Student: The target is the chemotaxis protein CheW from a Gemmatimonadaceae bacterium: MNVLLFEVARQRYALPMHSVKEIIRAVSVSVLPETPPIVAGVINVRGSIIPVLNMRARFGADARAVHPSEHFIIVDEQHRLMALRVDRAVEMAQVEDAEIEKVAGVAGAAPYVVGALKMPDGLVLIHDPAAFLSEAESIALSTAMTAQEDG

The starting minibinder is: SRRRRIERLRRKLRELQRADDNGNERDFGKEFRALLPEIQEAFIDVHDDDDDEDDDELEDELLLLFLELVGVFFALIERRDRRRRRRRRRRR

Predicted structure:
Amino acid sequence: MNVLLFEVARQRYALPMHSVKEIIRAVSVSVLPETPPIVAGVINVRGSIIPVLNMRARFGADARAVHPSEHFIIVDEQHRLMALRVDRAVEMAQVEDAEIEKVAGVAGAAPYVVGALKMPDGLVLIHDPAAFLSEAESIALSTAMTAQEDG
Amino acid sequence: SRRRRIERLRRKLRELQRADDNGNERDFGKEFRALLPEIQEAFIDVHDDDDDEDDDELEDELLLLFLELVGVFFALIERRDRRRRRRRRRRR
């Protein structure tokens, strides 16, 4: 399958390319009140208000201001657009399904992770876009997004 | 040695999981960020070596160790989130 490689806090990750709608340079994010810590805020892309997820927060990295060298990866999962704030979108790669080591049977089930790959420059974690948010986080985000639209 | 390095990394992972079992509050993000680069360095070292004898086995062990670390990290975060929610309900 095809994956998009990206970097967060010097660690390389991947997500399925079929989920990726577009990649843009990072822009200023408007704060959205009462969202989970993973939500950095919202952006307006051609009239659509899209929540921005802070992938550094996901992996426990220190917070930092958005830098123009960063990218937002816009994904569409189950008819919901989300922008992933990453340090750098790197490249697309094609991988064989047999090369993907699955998480199944690994202690503590990882709802955010599909598996991992061996690559020449390190091990790469494959993130599952369908599980970027917990159920509680998804509800909190939806509530905050609806409140902003009404106000 | 490479085998000794892998065993040291396994021990560190067990210590992280064991600390949560004892109810210790720790910055697991910091622990994850500290251990993850060590696993990556070990993997790259094995991958760059021209000696082919056991390279695939060591790489597979490091890949599984990498997945175990990620699994433990997210499981610990999720468990602590559940504990914090229960504590808030009781404090009412």

However plausible, the structures and binding effects here are computed, not measured.

Give me a call on the binder replacements I44F and R85K: keep, cut, or indifferent?

Tutor: Cut; predicted binding worsens. I44, in the binder's second helix, rests against target loop residues D121 and G122, whereas phenylalanine only grazes nearby P120, perhaps being too bulky. Position 85, in the third helix, skims target A136 either way. The starting design remains the reference, the running best on which each trial builds.

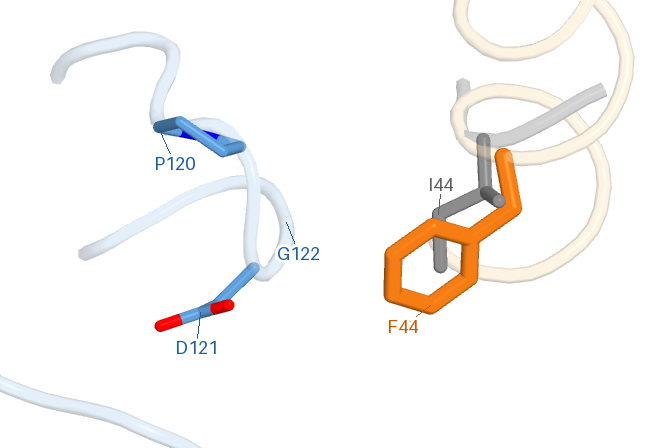
I44F, with the old side chain gray, the new one orange, and target P120, D121 and G122 blue. The close-ups each come from a single predicted structure, whose polar contacts are dashed; the discussion ignores those that don't recur across predictions.

Student: Does Q40F with L63F favour binding or disfavour it?

Tutor: It strongly disfavours it, in the prediction. Q40, in the second helix, hydrogen-bonds to target Q11 and the L123 backbone, which phenylalanine's side chain cannot do. L63, in the third, fits against target E101, K118 and L123. The variant has no reliable placement, so its contacts are unknown.

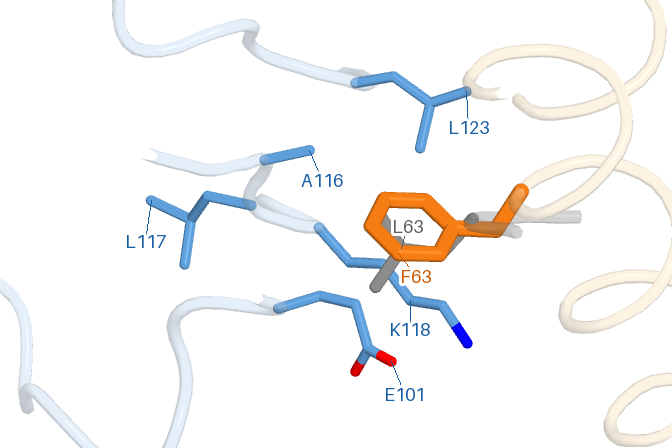
L63F beside target E101, K118 and L123.

Student: Does R33A with L62R improve binding, or is it a liability?

Tutor: It's a large predicted liability. Alanine removes the second-helix arginine that forms a salt bridge with target D62 and hydrogen-bonds to the G60 backbone. L62R puts a charge near hydrophobic target L123. Either might hurt, but the variant's pose is uncertain.

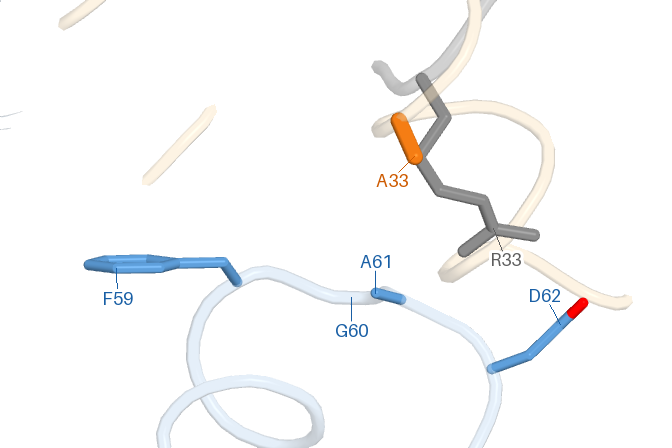
R33A beside target G60, A61 and D62.

Student: Is the variant with F66D and A75I predicted to strengthen or weaken binding?

Tutor: Predicted to weaken it greatly, with no dependable pose. F66, in the third helix, covers the target's hydrophobic strand residues A116, L123, V124 and L125, where burying a charged aspartate is probably costly. Binder A75 has no lasting contact to lose.

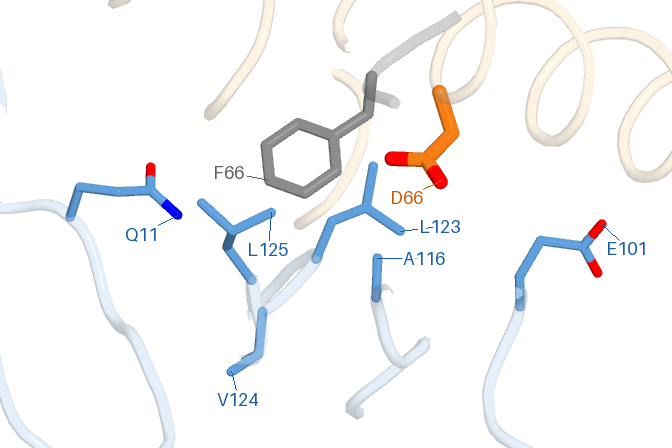
F66D, laid onto the reference pose, near target A116, L123, V124 and L125.

Student: Keep, cut, or indifferent on R26E with V70F?

Tutor: Keep; predicted binding improves greatly. V70, in the third helix, meets only target L125, while phenylalanine also reaches Y13, although binder F74 loses target R58. Position 26 has no stable contact before or after. The ring plausibly fills spare hydrophobic space, but neither replacement is tested alone. Both enter the reference.

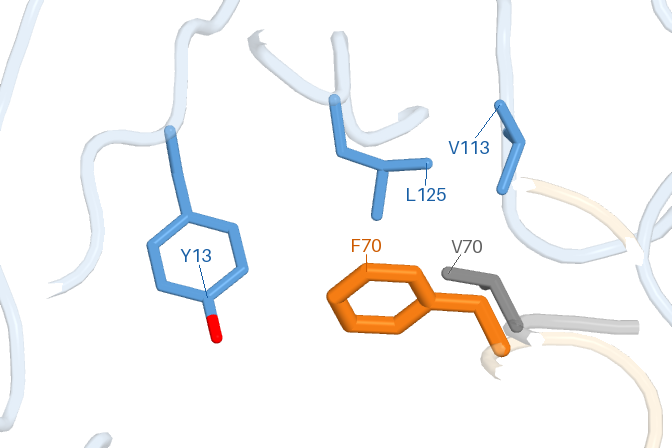
V70F beside target Y13, V113 and L125.

Student: Do F43V and L67I favour binding or disfavour it?

Tutor: They're predicted to disfavour it heavily. F43, in the second helix, spans target K118, G122 and L123; valine retains only L123, and binder I44 loses its loop contacts. Position 67, in the third helix, keeps target V103, V106 and A116, so the missing ring seems the likelier cause.

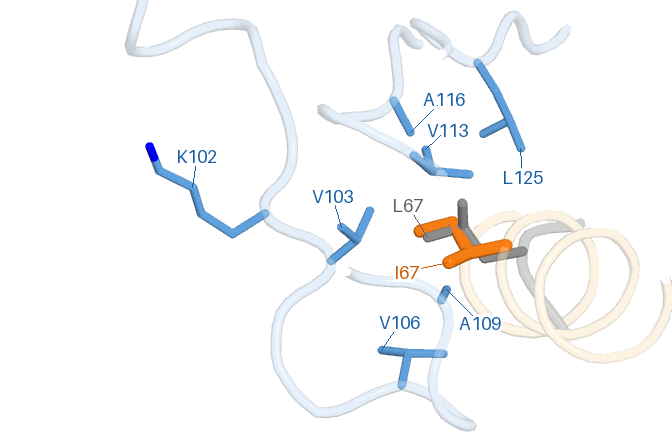
L67I among target V103, V106 and A116.

Student: Is H47P with R85K an improvement or a liability?

Tutor: A severe liability, as modelled. Binder position 47 lets go of target P120, and position 85 of target A136. Proline may distort the second helix, which would fit binder D45 taking over the P120 contact while binder L36 leaves target Q11.

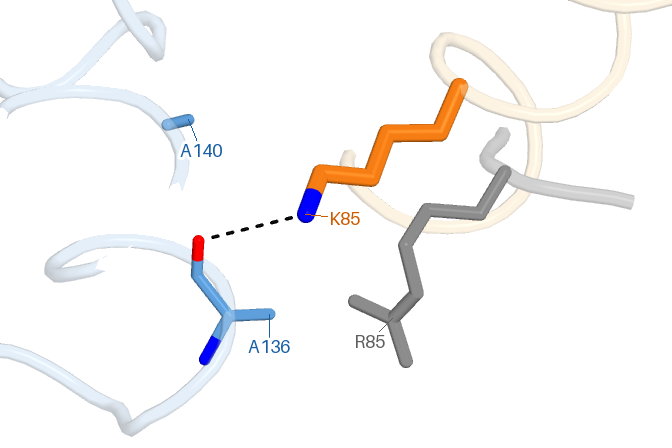
R85K near target A136 and A140.

Student: Should D60S with R85W strengthen or weaken binding?

Tutor: It's predicted to strengthen it, and both replacements join the reference. Serine gives up a third-helix salt bridge to target K118, and tryptophan loses target A136, so local contacts don't explain the gain. Elsewhere, binder F32 gains target G60, and binder F74 displaces its neighbour F73 at target R58, suggesting a subtle resettling.

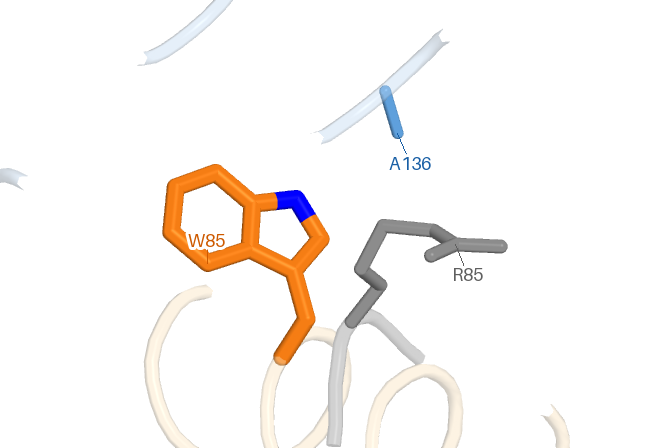
R85W near target A136.

Student: What's your call on L65I with L67I?

Tutor: Cut; computed binding worsens. Binder position 65 has no persistent contact either way. At 67, isoleucine keeps target V103 and A116 but loses V106. Branching next to the backbone may suit this helix less well than leucine's shape does.

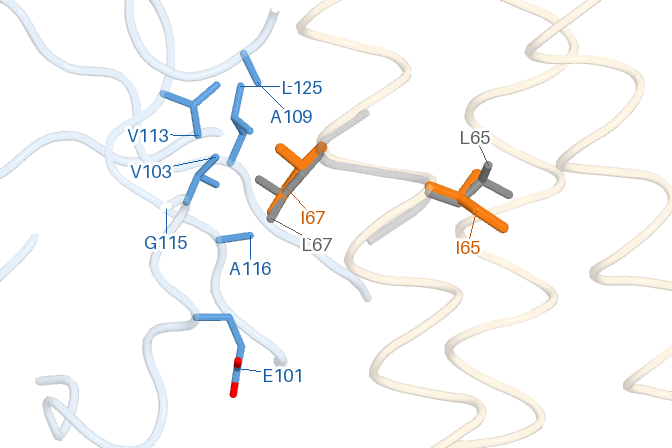
L67I and L65I with target V103, A116 and L125.

Student: Does G71N with F73Y favour binding or disfavour it?

Tutor: It disfavours it, by the prediction, despite new hydrogen bonds from the third helix. Where glycine only brushes the target, asparagine meets target A109 and bonds to the A110 backbone. F73 lies against target F59 and G60; tyrosine keeps F59 and bonds to the R58 and G60 backbones. Those bonds may not repay stripping water from polar groups.

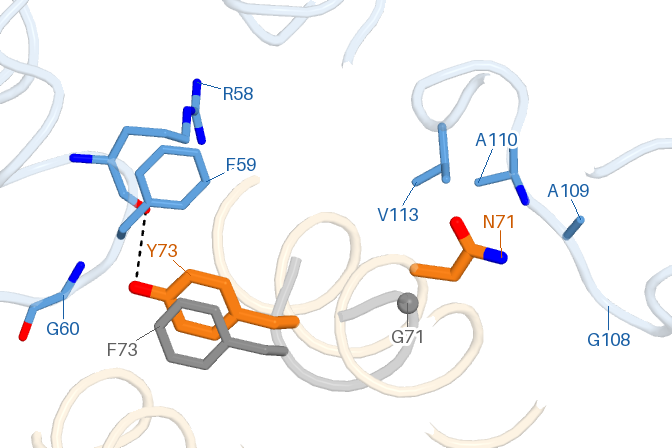
F73Y and G71N near target R58, F59, G60, A109 and A110.

Student: Does L63M with F66I improve binding, or is it a liability?

Tutor: It's a major predicted liability. Methionine keeps target E101 and L123 but loses A116 and K118. Isoleucine reaches only L123 of the target patch under F66, and binder Q40 loses its bond to target Q11. Poorer coverage of the strands probably matters.

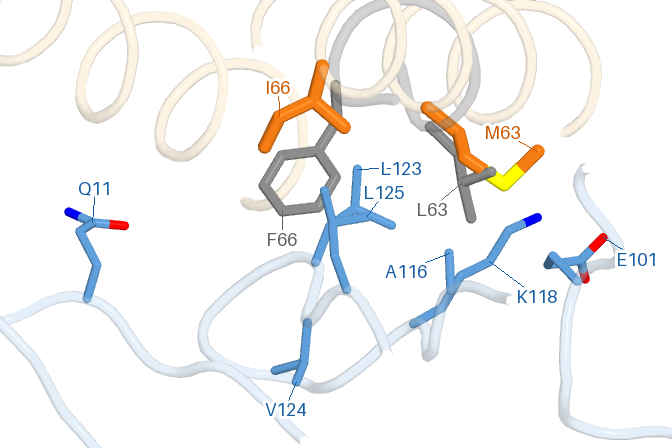
L63M and F66I beside target E101, A116, K118 and L123.

Student: Is L36V with A75S expected to strengthen or weaken binding?

Tutor: Expected to weaken it sharply. Valine, in the second helix, still touches target Q11, and serine loses only a glancing contact with target Y112. However, binder F32 and R33 lose packing around target G60, so the shorter valine may change how the helix sits.

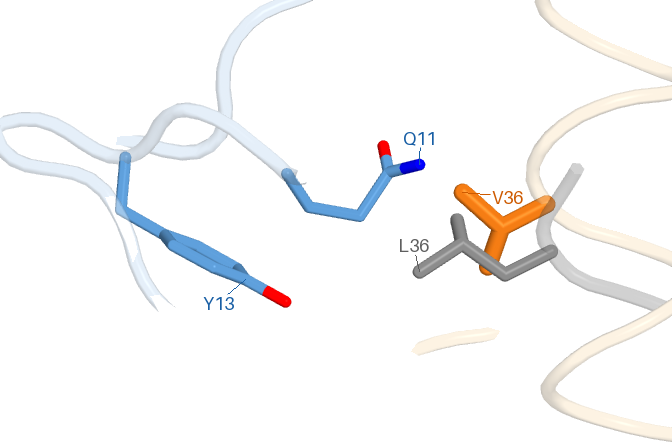
L36V beside target Q11 and Y13.

Student: Give me a call on E59D with F70L.

Tutor: Cut; predicted binding worsens greatly. Both shorten third-helix side chains. Aspartate keeps the charge but loses the salt bridge to target K118. Leucine holds target L125 but misses Y13, as the original valine does. Reach appears important, though the two effects can't be separated.

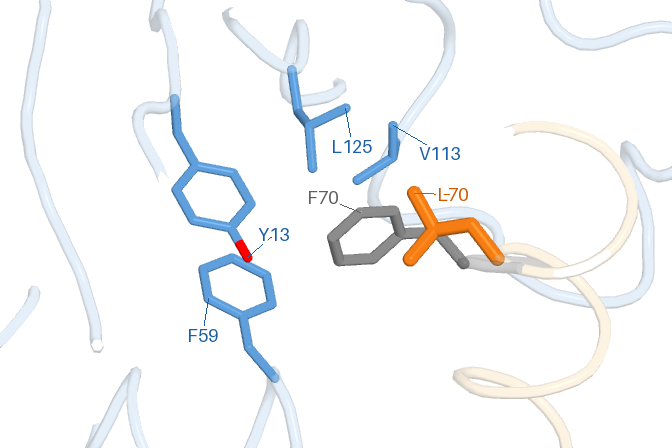
F70L beside target Y13 and L125.

Student: Do F66L and F74V favour binding or disfavour it?

Tutor: They strongly disfavour modelled binding. Leucine retains target L123 and L125 but drops A116 and V124. F74, further along the third helix, contacts target R58, F59, Y112, L125 and H127, while valine reaches only Y112. Hydrophobicity alone seems a poor substitute for broad rings.

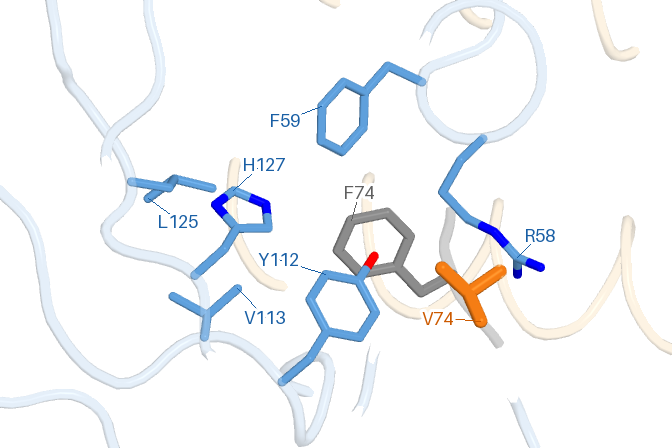
F74V among target R58, F59, Y112, L125 and H127.

Student: Is Q40Y with E59M an improvement or a liability?

Tutor: A large liability in the prediction, which yields no trustworthy pose. Methionine cannot form the salt bridge to target K118. Tyrosine can hydrogen-bond, but is probably too large to stand in for glutamine between target Q11 and L123.

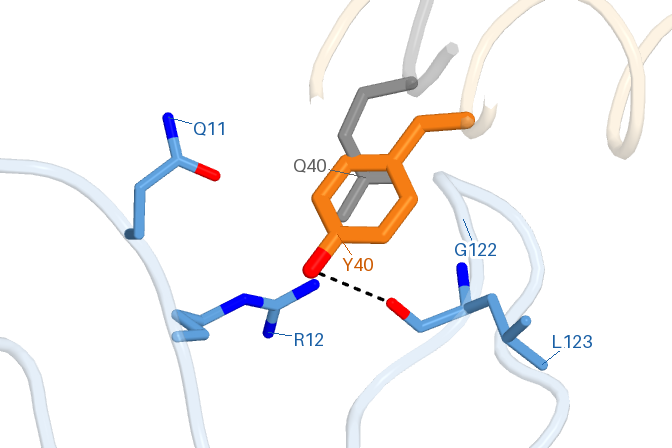
Q40Y near target Q11, G122 and L123.

Student: Is L67I with F74L predicted to strengthen or weaken binding?

Tutor: Predicted to weaken it greatly. Isoleucine again loses target V106. Leucine at 74 keeps target R58, F59 and Y112 but loses L125 and H127. The setback exceeds that of L67I with L65I on the same reference, suggesting that the F74 ring matters.

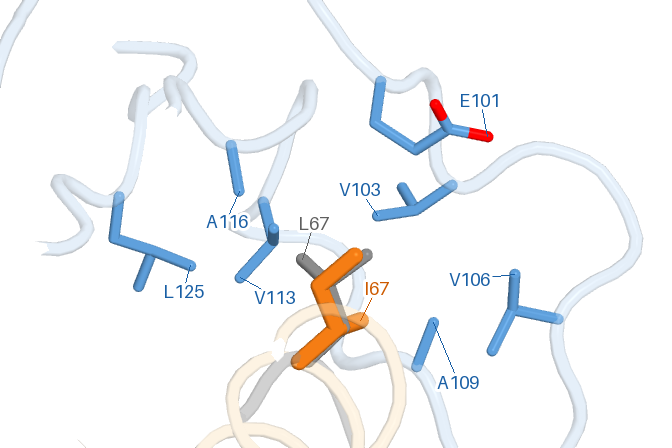
L67I beside target V103, V106 and A116.

Student: Does Q40N with F43V favour binding or disfavour it?

Tutor: It's computed to disfavour it strongly. Asparagine preserves the hydrogen bonds to target Q11 and L123, but not glutamine's close fit against G122 and L123. Valine retains only target K118, and binder F66 loses target A116 and V124. Hydrogen bonds apparently aren't enough without the surrounding packing.

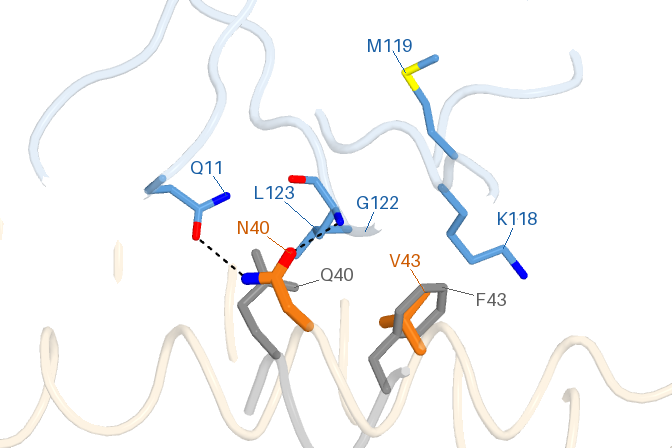
Q40N and F43V beside target Q11, K118, G122 and L123.

Student: Which design is best overall?

Tutor: The one carrying R26E, D60S, V70F and R85W, predicted to bind far better than the start, with a confidently modelled interface: SRRRRIERLRRKLRELQRADDNGNEEDFGKEFRALLPEIQEAFIDVHDDDDDEDDDELESELLLLFLELFGVFFALIERRDRRRWRRRRRRR

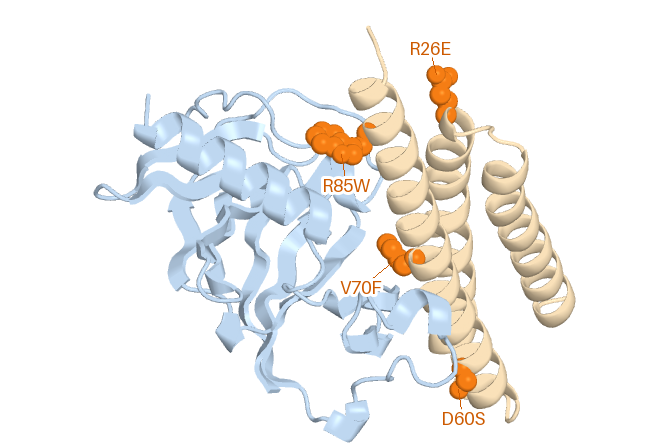
The final complex, with the target pale blue, the binder pale orange, and side chains that differ from the start as orange spheres.

Student: What does this target want from a binder?

Tutor: The predictions favour broad hydrophobic coverage of its strands and the surface around its F59, although paired replacements leave each position's role an inference. On the binder's third helix, that means phenylalanines at 66, 70, 73 and 74, with leucines at 63 and 67. On the second, it means L36, F43 and I44.

The favoured polar residues have the right reach: binder Q40 for target Q11 and the L123 backbone, binder R33 for the target's G60 backbone, and binder E59 for target K118. The salt bridge from binder D60 looks dispensable.

The predictions argue against shrinking the rings, putting charge at binder position 66 or an aromatic at 40, placing proline at 47, and trading close packing for extra hydrogen bonds.